The target was DNA polymerase V from Pseudomonas, possibly just one domain of it.

Target sequence: MNIRAPHVWLVEVEGDSMRDVGIFHGTRLVVDRSITPCSGHIVLAYVDNQPLVKRLAKSPTGWLLESENPAYRTIRPEEYGAIEVFGVVTWDLTQHAQ

Starting minibinder sequence: SRKYAGLEYKKIKKILKEKYGVKIKSEPDYTQKKNGEVASLYKFTYKGKKYELVKISPEGEDDENSKGLLRRVEYDPDDEIIKELEKSQ

Predicted structure:
Amino acid sequence: MNIRAPHVWLVEVEGDSMRDVGIFHGTRLVVDRSITPCSGHIVLAYVDNQPLVKRLAKSPTGWLLESENPAYRTIRPEEYGAIEVFGVVTWDLTQHAQ
Amino acid sequence: SRKYAGLEYKKIKKILKEKYGVKIKSEPDYTQKKNGEVASLYKFTYKGKKYELVKISPEGEDDENSKGLLRRVEYDPDDEIIKELEKSQ
Repeated sequence: MNIRAPHVWLVEVEGDSMRDVGIFHGTRLVVDRSITPCSGHIVLAYVDNQPLVKRLAKSPTGWLLESENPAYRTIRPEEYGAIEVFGVVTWDLTQHAQ
Repeated sequence: SRKYAGLEYKKIKKILKEKYGVKIKSEPDYTQKKNGEVASLYKFTYKGKKYELVKISPEGEDDENSKGLLRRVEYDPDDEIIKELEKSQ
């Protein structure tokens, strides 16, 4: 028996493992699992069982995983074994001085 | 490890007020605008427990079609407010 989680999730980023995409400790992500991932979307994904947030781009061999900061390199399909897209990030809510 | 669930914002707000006596403050703790939408985050406490409510709404319009997301900041799978909102889906 599967209990389905709601399609829209609010998650908080802990740690600095995702700094290369401009997501810092304490950033809240609004993640929508009902959206089919497409080229250009930012996603929360598990790549070789590591959670990360990246922009998807299509290639002939699979998903390219691009950073929001062009100084960081693109992860190519040849560099990972498995990807599971958890959902599409529709908002990244970072605390600013307001 | 902190997760939860979206409903119509006005339904969440109504349940919070009517069942738990929680009034959401007028000014959000965070706000961002993107692609004609506004996301606002409101922090509140109920019986010593901390929560975050996000409202996502069209810019410049009322909340009729606003989405709401509520999470308990400290993980608790048996949280009474979260369980109540799940029943209301």

Every structure here, like every gain, loss or tie in binding, was estimated by computation rather than measured.

The first trial made the replacement A5P in the binder's first strand. The starting design could not be placed reliably on the target, so Ala5 had no known partners. Predicted affinity after A5P stood above that of the start, and this variant became the reference, the design to build on and compare against. Pro5 rested against the target's Pro6 and Trp9. Its ring probably helped by offering a nonpolar surface while stiffening the backbone.

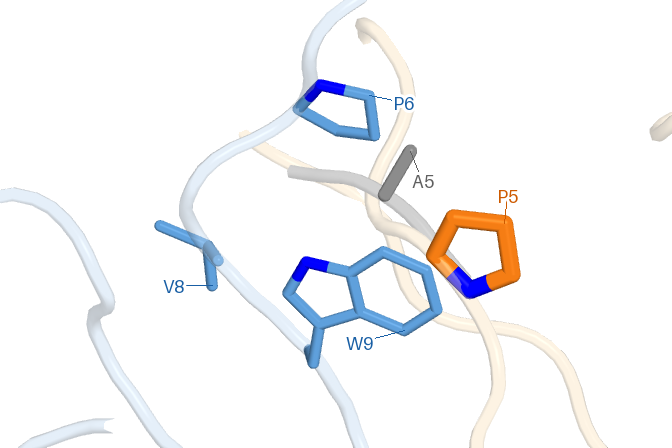
A5P beside the target's Pro6, Val8 and Trp9, with the old side chain gray, the new one orange and target residues blue. Throughout, dashed lines are the polar contacts of just the one model drawn; the discussion ignores those that don't recur across predictions.

Next came E52P in the fourth strand, where Glu52 formed a salt bridge with the target's Arg28. With this replacement, the modelled complex was far less stable, and no reliable binding arrangement remained. Proline lacks a backbone NH for pairing with a neighboring strand, so here it may have disrupted the binder's sheet.

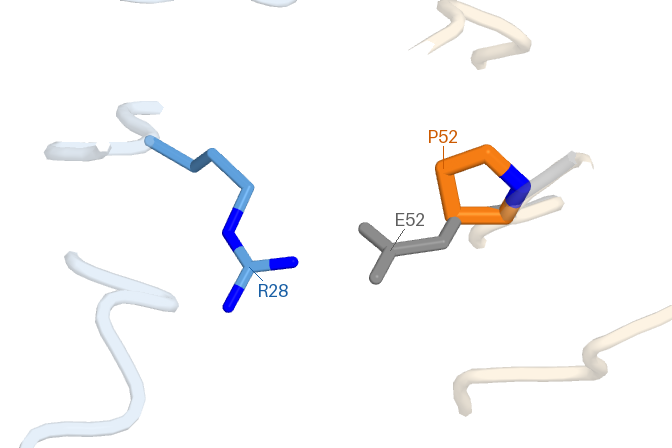
E52P near the target's Arg28, with the variant laid onto the reference's pose.

K34L/R71L swapped two positive residues for leucine. Lys34 had hydrogen-bonded to the backbone of the target's Thr90 and leaned on Trp91. Arg71 had formed a salt bridge with the target's Glu12, while lying against Leu10 and the like-charged Arg28. The prediction was much weaker binding than the reference, with no clear placement. Leucine could supply neither polar interaction, but either replacement might have been responsible.

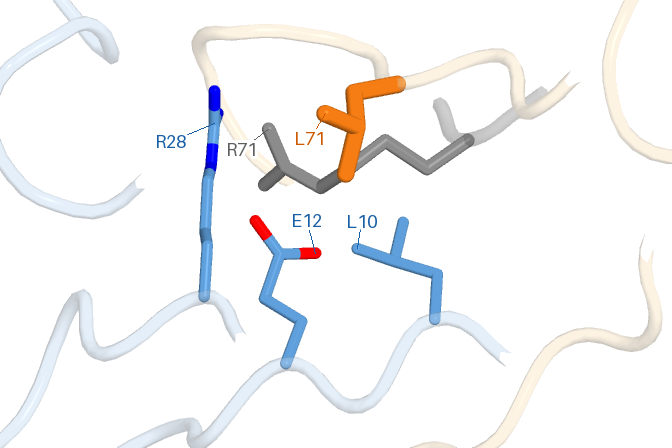
R71L with the target's Leu10, Glu12 and Arg28.

G6I/E37L changed a loop glycine whose backbone paired with the target's Val8, and a third-strand glutamate that lay against the target's Trp91. For this pair, predicted binding got far worse, and the binder's position became uncertain. A branched side chain may not have fitted the glycine's spot, though its effect could not be separated from that of Leu37.

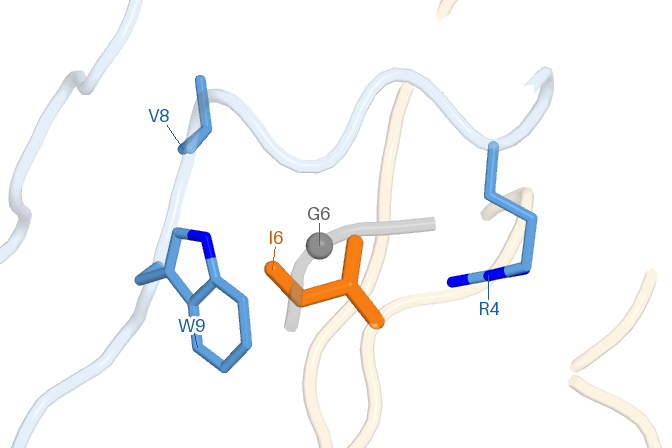
G6I near the target's Arg4, Val8 and Trp9.

R2N/P5A altered both ends of the first strand. Arg2 had paired backbones with the target's Glu12 and made a salt bridge to Glu14, while Pro5 had touched the target's Pro6 and Trp9. This binder was predicted to bind more weakly than the reference. Like the start, which also had Ala5, it lacked a dependable pose, suggesting that losing the proline mattered.

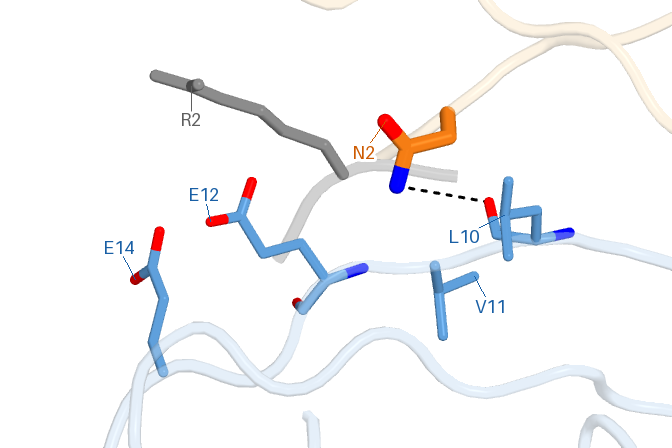
R2N alongside the target's Leu10, Val11, Glu12 and Glu14.

In Y4F/E37I, the outgoing Tyr4 had met the target's Leu10 through both packing and a backbone hydrogen bond, and Glu37 had touched the target's Trp91. Computed affinity fell far below the reference's, leaving no trustworthy contacts to inspect. The missing tyrosine hydroxyl and another nonpolar residue at position 37 were both plausible causes.

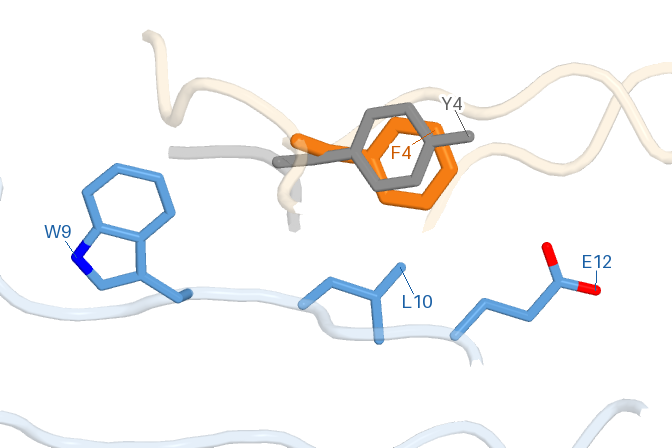
Y4F with the target's Trp9, Leu10 and Glu12.

S1L/K3F changed the binder's N-terminus. Ser1 had only grazed the target around Val11, Val13 and Pro51. Lys3 had stretched across the target's Trp9, Val11 and Phe86 and hydrogen-bonded to Tyr46. With both replacements, the complex was predicted to be far more stable, and this design became the reference.

Leu1 nestled among the target's Val11, Val13, Met18, Leu44 and Pro51, and Phe3 covered its Trp9, Val11, Leu44 and Phe86. The binder's Tyr4 also gained a hydrogen bond to the target's Glu12. Burying this greasy patch likely outweighed the lost bond to Tyr46, although neither replacement was tested alone.

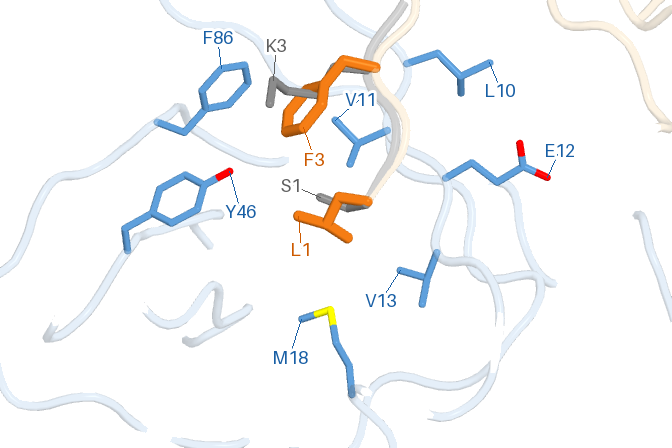
S1L/K3F among target residues including Val11, Val13, Met18, Tyr46 and Phe86.

R2K/R71Q replaced the arginines that formed salt bridges with the target's Glu14 and Glu12, respectively. The computed verdict was weakened binding. Lys2 kept the arginine's contacts, whereas Gln71 made hydrogen bonds to the target's Glu12 and Arg28 in place of the salt bridge. The binder's Tyr4 lost its bond to Glu12 too. That pointed toward position 71, where a positive charge seemed useful despite the nearby Arg28.

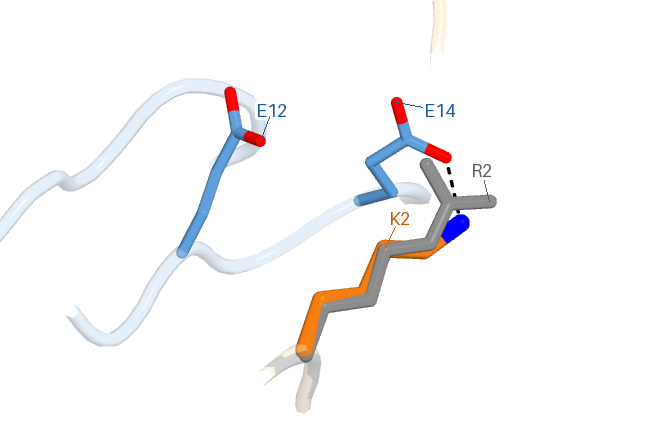
R2K beside the target's Glu12 and Glu14.

Y30E replaced a second-strand tyrosine that rested on the target's His96. Here, predicted binding stayed about where it was, and the reference was kept. Glu30 only brushed the target's His96 and Ala97, while the binder's Glu37 traded packing against the target's Trp91 for a hydrogen bond. The ring at position 30 apparently contributed little.

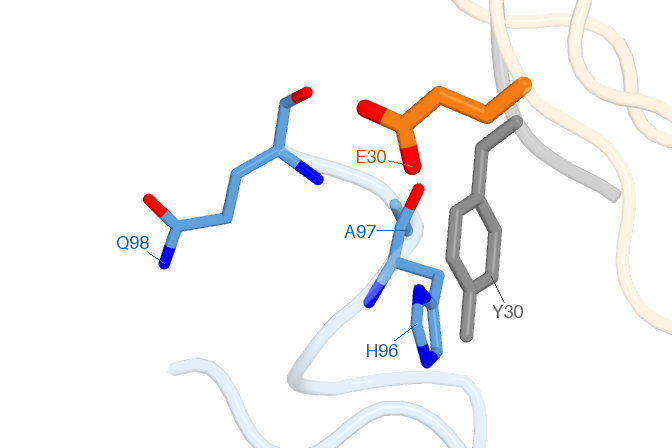
Y30E near the target's His96, Ala97 and Gln98.

E52D shortened the acidic side chain that paired with the target's Arg28. This binder was expected to bind about as strongly as the reference, and was not carried forward. Asp52 preserved the salt bridge, so the extra reach of glutamate seemed unnecessary.

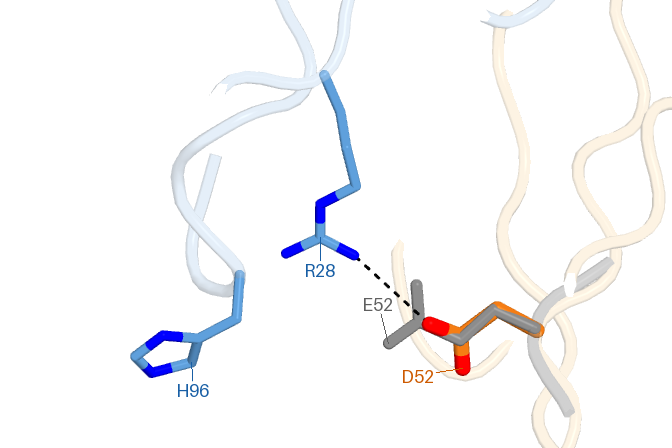
E52D with the target's Arg28 and His96.

K43Y/K67T replaced two lysines. Lys43, in the third strand, had no consistent partner, and Lys67, in the fifth, only skimmed the target's His7. Predicted affinity rose above the reference's, making this the new reference.

Tyr43 hydrogen-bonded to the target's Arg28 and the backbone of Ala97, and lay against Gln98. Thr67 touched the target's Ala5 and Val8, and both it and the neighboring Ser66 hydrogen-bonded to the target's Asn2. The binder's Pro5 lost touch with the target's Pro6. Together, the replacements probably helped by engaging both ends of the target chain.

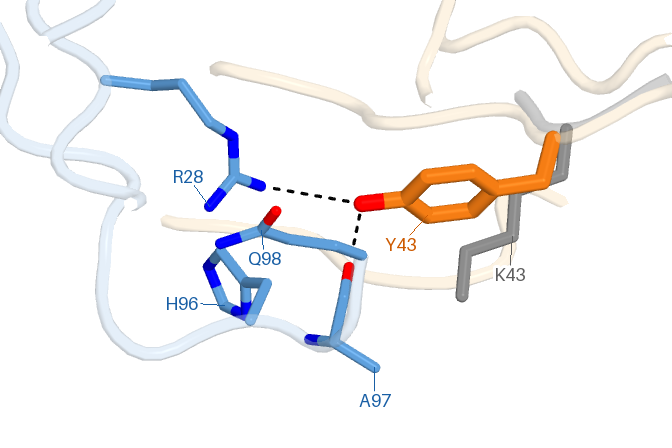
K43Y beside the target's Arg28, His96, Ala97 and Gln98.

Q32L/E52S followed. Gln32 had lain against the target's Trp91 and His96, hydrogen-bonding to His96 and the Asp92 backbone, while Glu52 paired with the target's Arg28. With these replacements, the modelled complex was about as stable as before, and the reference stayed. Leu32 retained the packing without the hydrogen bonds, and neither Ser52 nor Tyr43 bonded to Arg28. Those polar links appeared dispensable, unless burying leucine offset their loss.

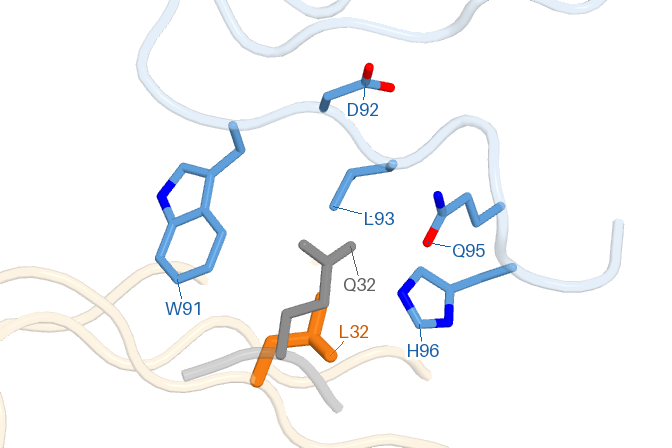
Q32L among the target's Trp91, Asp92, Leu93, Gln95 and His96.

R2A trimmed the arginine that lay along the target's Glu12 and formed a salt bridge with Glu14. The prediction was essentially unchanged binding, so Arg2 remained. Ala2 kept the backbone bond to Glu12 and still touched Glu14, as the binder's Tyr75 now did. The backbone seemed to matter more than the charge here.

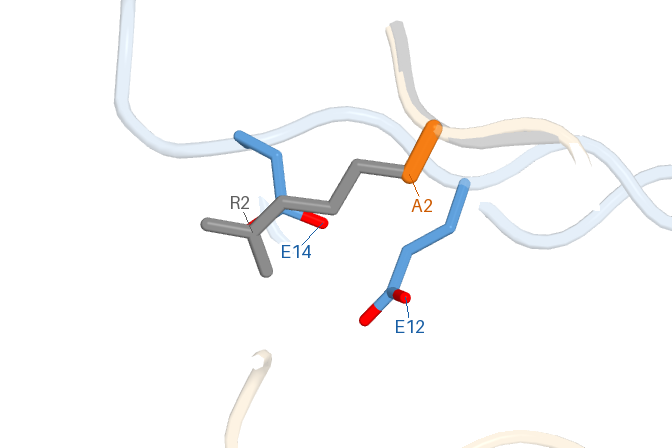
R2A next to the target's Glu12 and Glu14.

F3S/Y30F changed two aromatic residues: Phe3, on the target's Trp9, Val11, Leu44 and Phe86, and Tyr30, on its His96. For this pair, modelled binding got worse. Ser3 reached only Trp9, whereas Phe30 maintained the His96 contact. Since position 30 had already tolerated glutamate, uncovering the hydrophobic patch was the likelier cause.

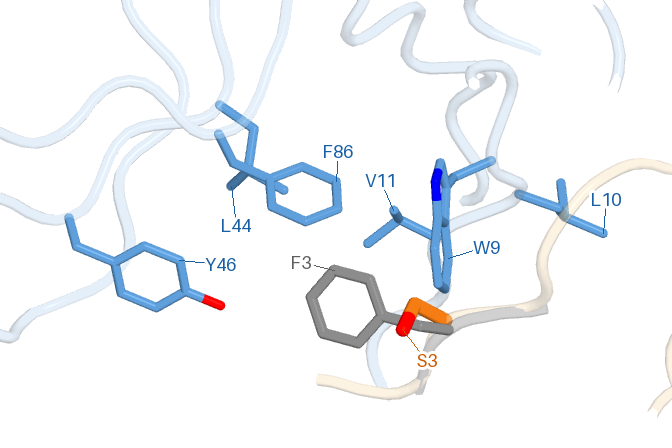
F3S with the target's Trp9, Leu10, Val11, Leu44, Tyr46 and Phe86.

L69Y enlarged a fifth-strand residue seated against the target's Val8, Trp9, Leu10 and Val30. This binder was predicted to hold about as tightly as the reference, which was retained. Tyr69 kept the same partners. Elsewhere, the binder's Leu41 reached the target's Leu93, while the hydrogen bonds to the target's Asn2 disappeared. The site apparently had room for a ring without rewarding it.

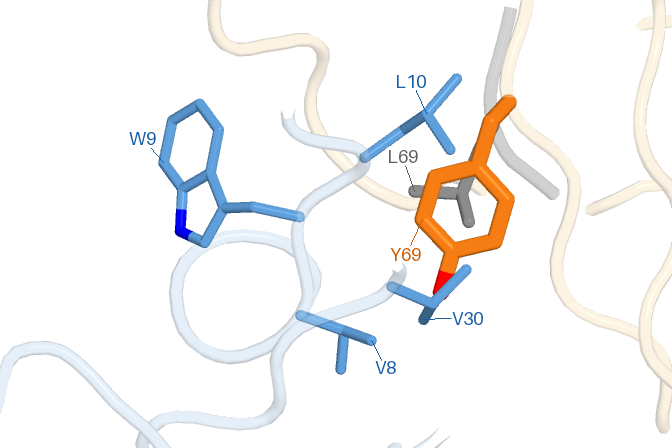
L69Y beside the target's Val8, Trp9, Leu10 and Val30.

Y4W/T67Y introduced two larger side chains. Tyr4 had contacted the target's Leu10 and hydrogen-bonded to Glu12, while Thr67 had bonded to the target's Asn2 and touched Ala5 and Val8. Computed affinity stood below the reference's. Trp4 held on to Leu10 but lost the Glu12 bond, Tyr67 touched only Val8, and the binder's Ser66 let go of Asn2. A poorer fit at either position could have explained the drop.

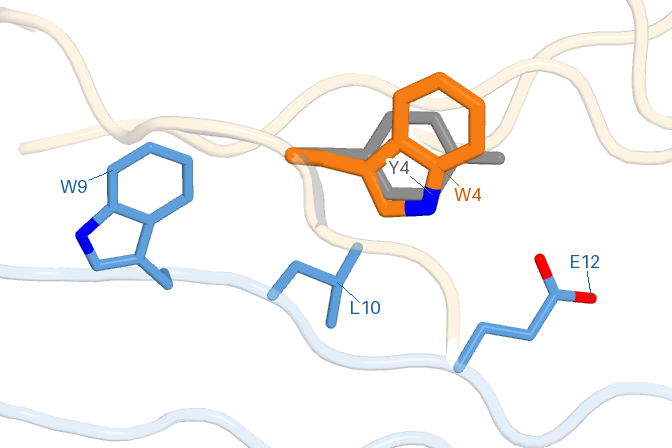
Y4W near the target's Trp9, Leu10 and Glu12.

R2H/L7S changed the arginine beside the target's Glu12 and Glu14, plus a loop leucine that scarcely reached the target's Ala5. With both in place, the complex was expected to be about as stable as before, and neither was adopted. His2 preserved the backbone pairing and hydrogen-bonded to Glu14, while Ser7 stayed peripheral. Again, the salt bridge at position 2 looked optional.

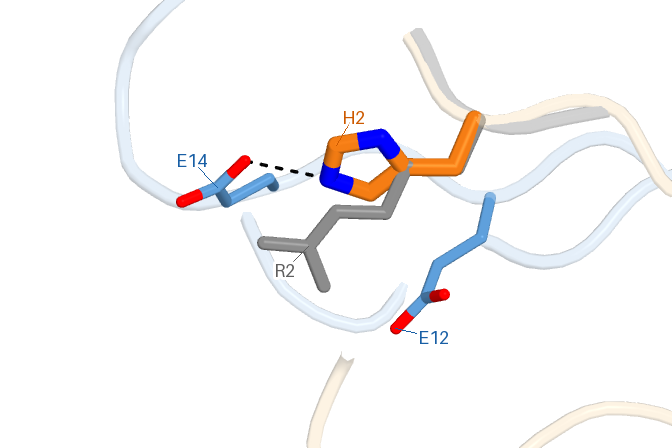
R2H with the target's Glu12 and Glu14.

V38F/N65Q involved two fringe residues, with Val38 grazing the target's Trp91 and Asn65 its Met1 and Asn2. Binding was computed to be roughly unchanged, so the reference stood. Phe38 still hardly met Trp91, and Gln65 made a backbone hydrogen bond with Asn2. The binder also gained contacts with the target's Leu93 and Val30, so the contacts alone did not explain the tie.

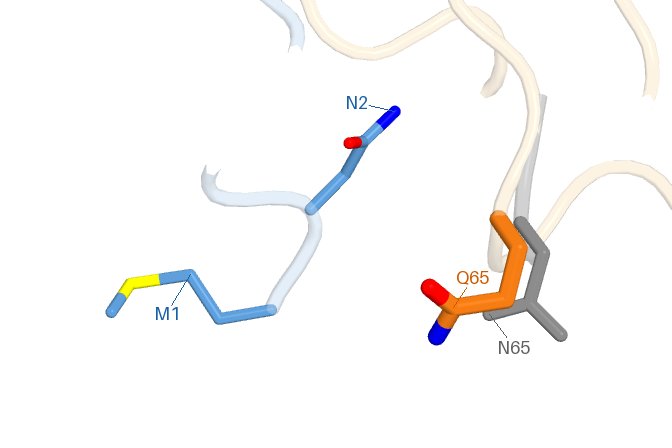
N65Q beside the target's Met1 and Asn2.

E8M/T67I replaced Glu8, a loop residue loosely adjoining the target's N-terminus, and Thr67, which bonded to the target's Asn2 and touched Ala5 and Val8. For this pair, predicted binding stayed about level, and the reference was kept. Met8 lay against the target's Met1 and Asn2, and Ile67 against its Asn2, Arg4, Ala5 and Val8. The added packing may have balanced the lost hydrogen bonds to Asn2.

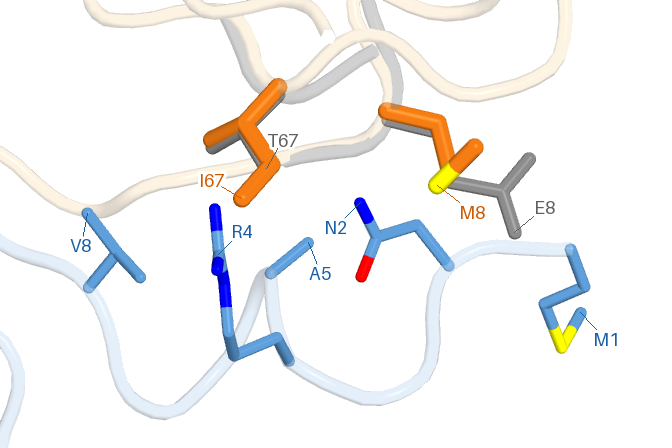
E8M/T67I with the target's Met1, Asn2, Arg4, Ala5 and Val8.

The best design overall carried S1L/K3F/A5P/K43Y/K67T. It had a confidently modelled interface and was predicted to bind far better than the start.

Final sequence: LRFYPGLEYKKIKKILKEKYGVKIKSEPDYTQKKNGEVASLYYFTYKGKKYELVKISPEGEDDENSTGLLRRVEYDPDDEIIKELEKSQ

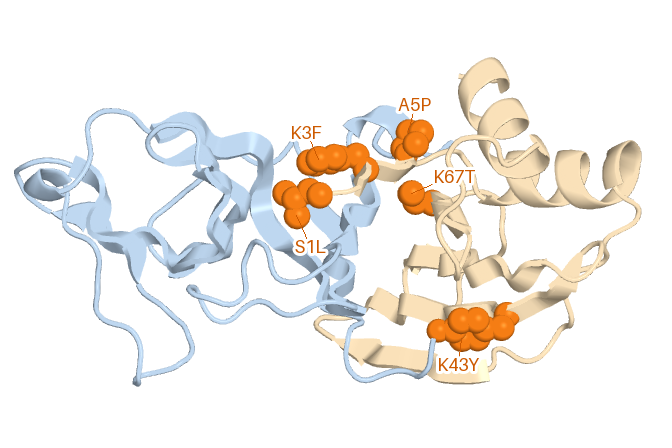
The whole final complex, with the target pale blue, the binder pale orange and side chains that differ from the start as orange spheres.

For this target, the predictions favored a binder whose positions 2, 4 and 6 paired backbones with the target's Glu12, Leu10 and Val8. Along that stretch, they favored large hydrophobic residues at positions 1 and 3, covering the patch around the target's Val11 and Leu44, and proline at position 5 against its Trp9. Tyr43 and Thr67 were favored as a pair, reaching the target's two ends. Binder position 69 accepted leucine or tyrosine, and position 71 appeared to prefer arginine facing the target's Glu12. Binder positions 2, 30, 32 and 52 were more forgiving.

The predictions argued against proline at binder position 52 and, less directly, against a small polar residue at position 3. They also favored keeping the binder's Tyr4 and Gly6, along with its Lys34 and Glu37 beside the target's Trp91, although the evidence for those residues came only from paired replacements.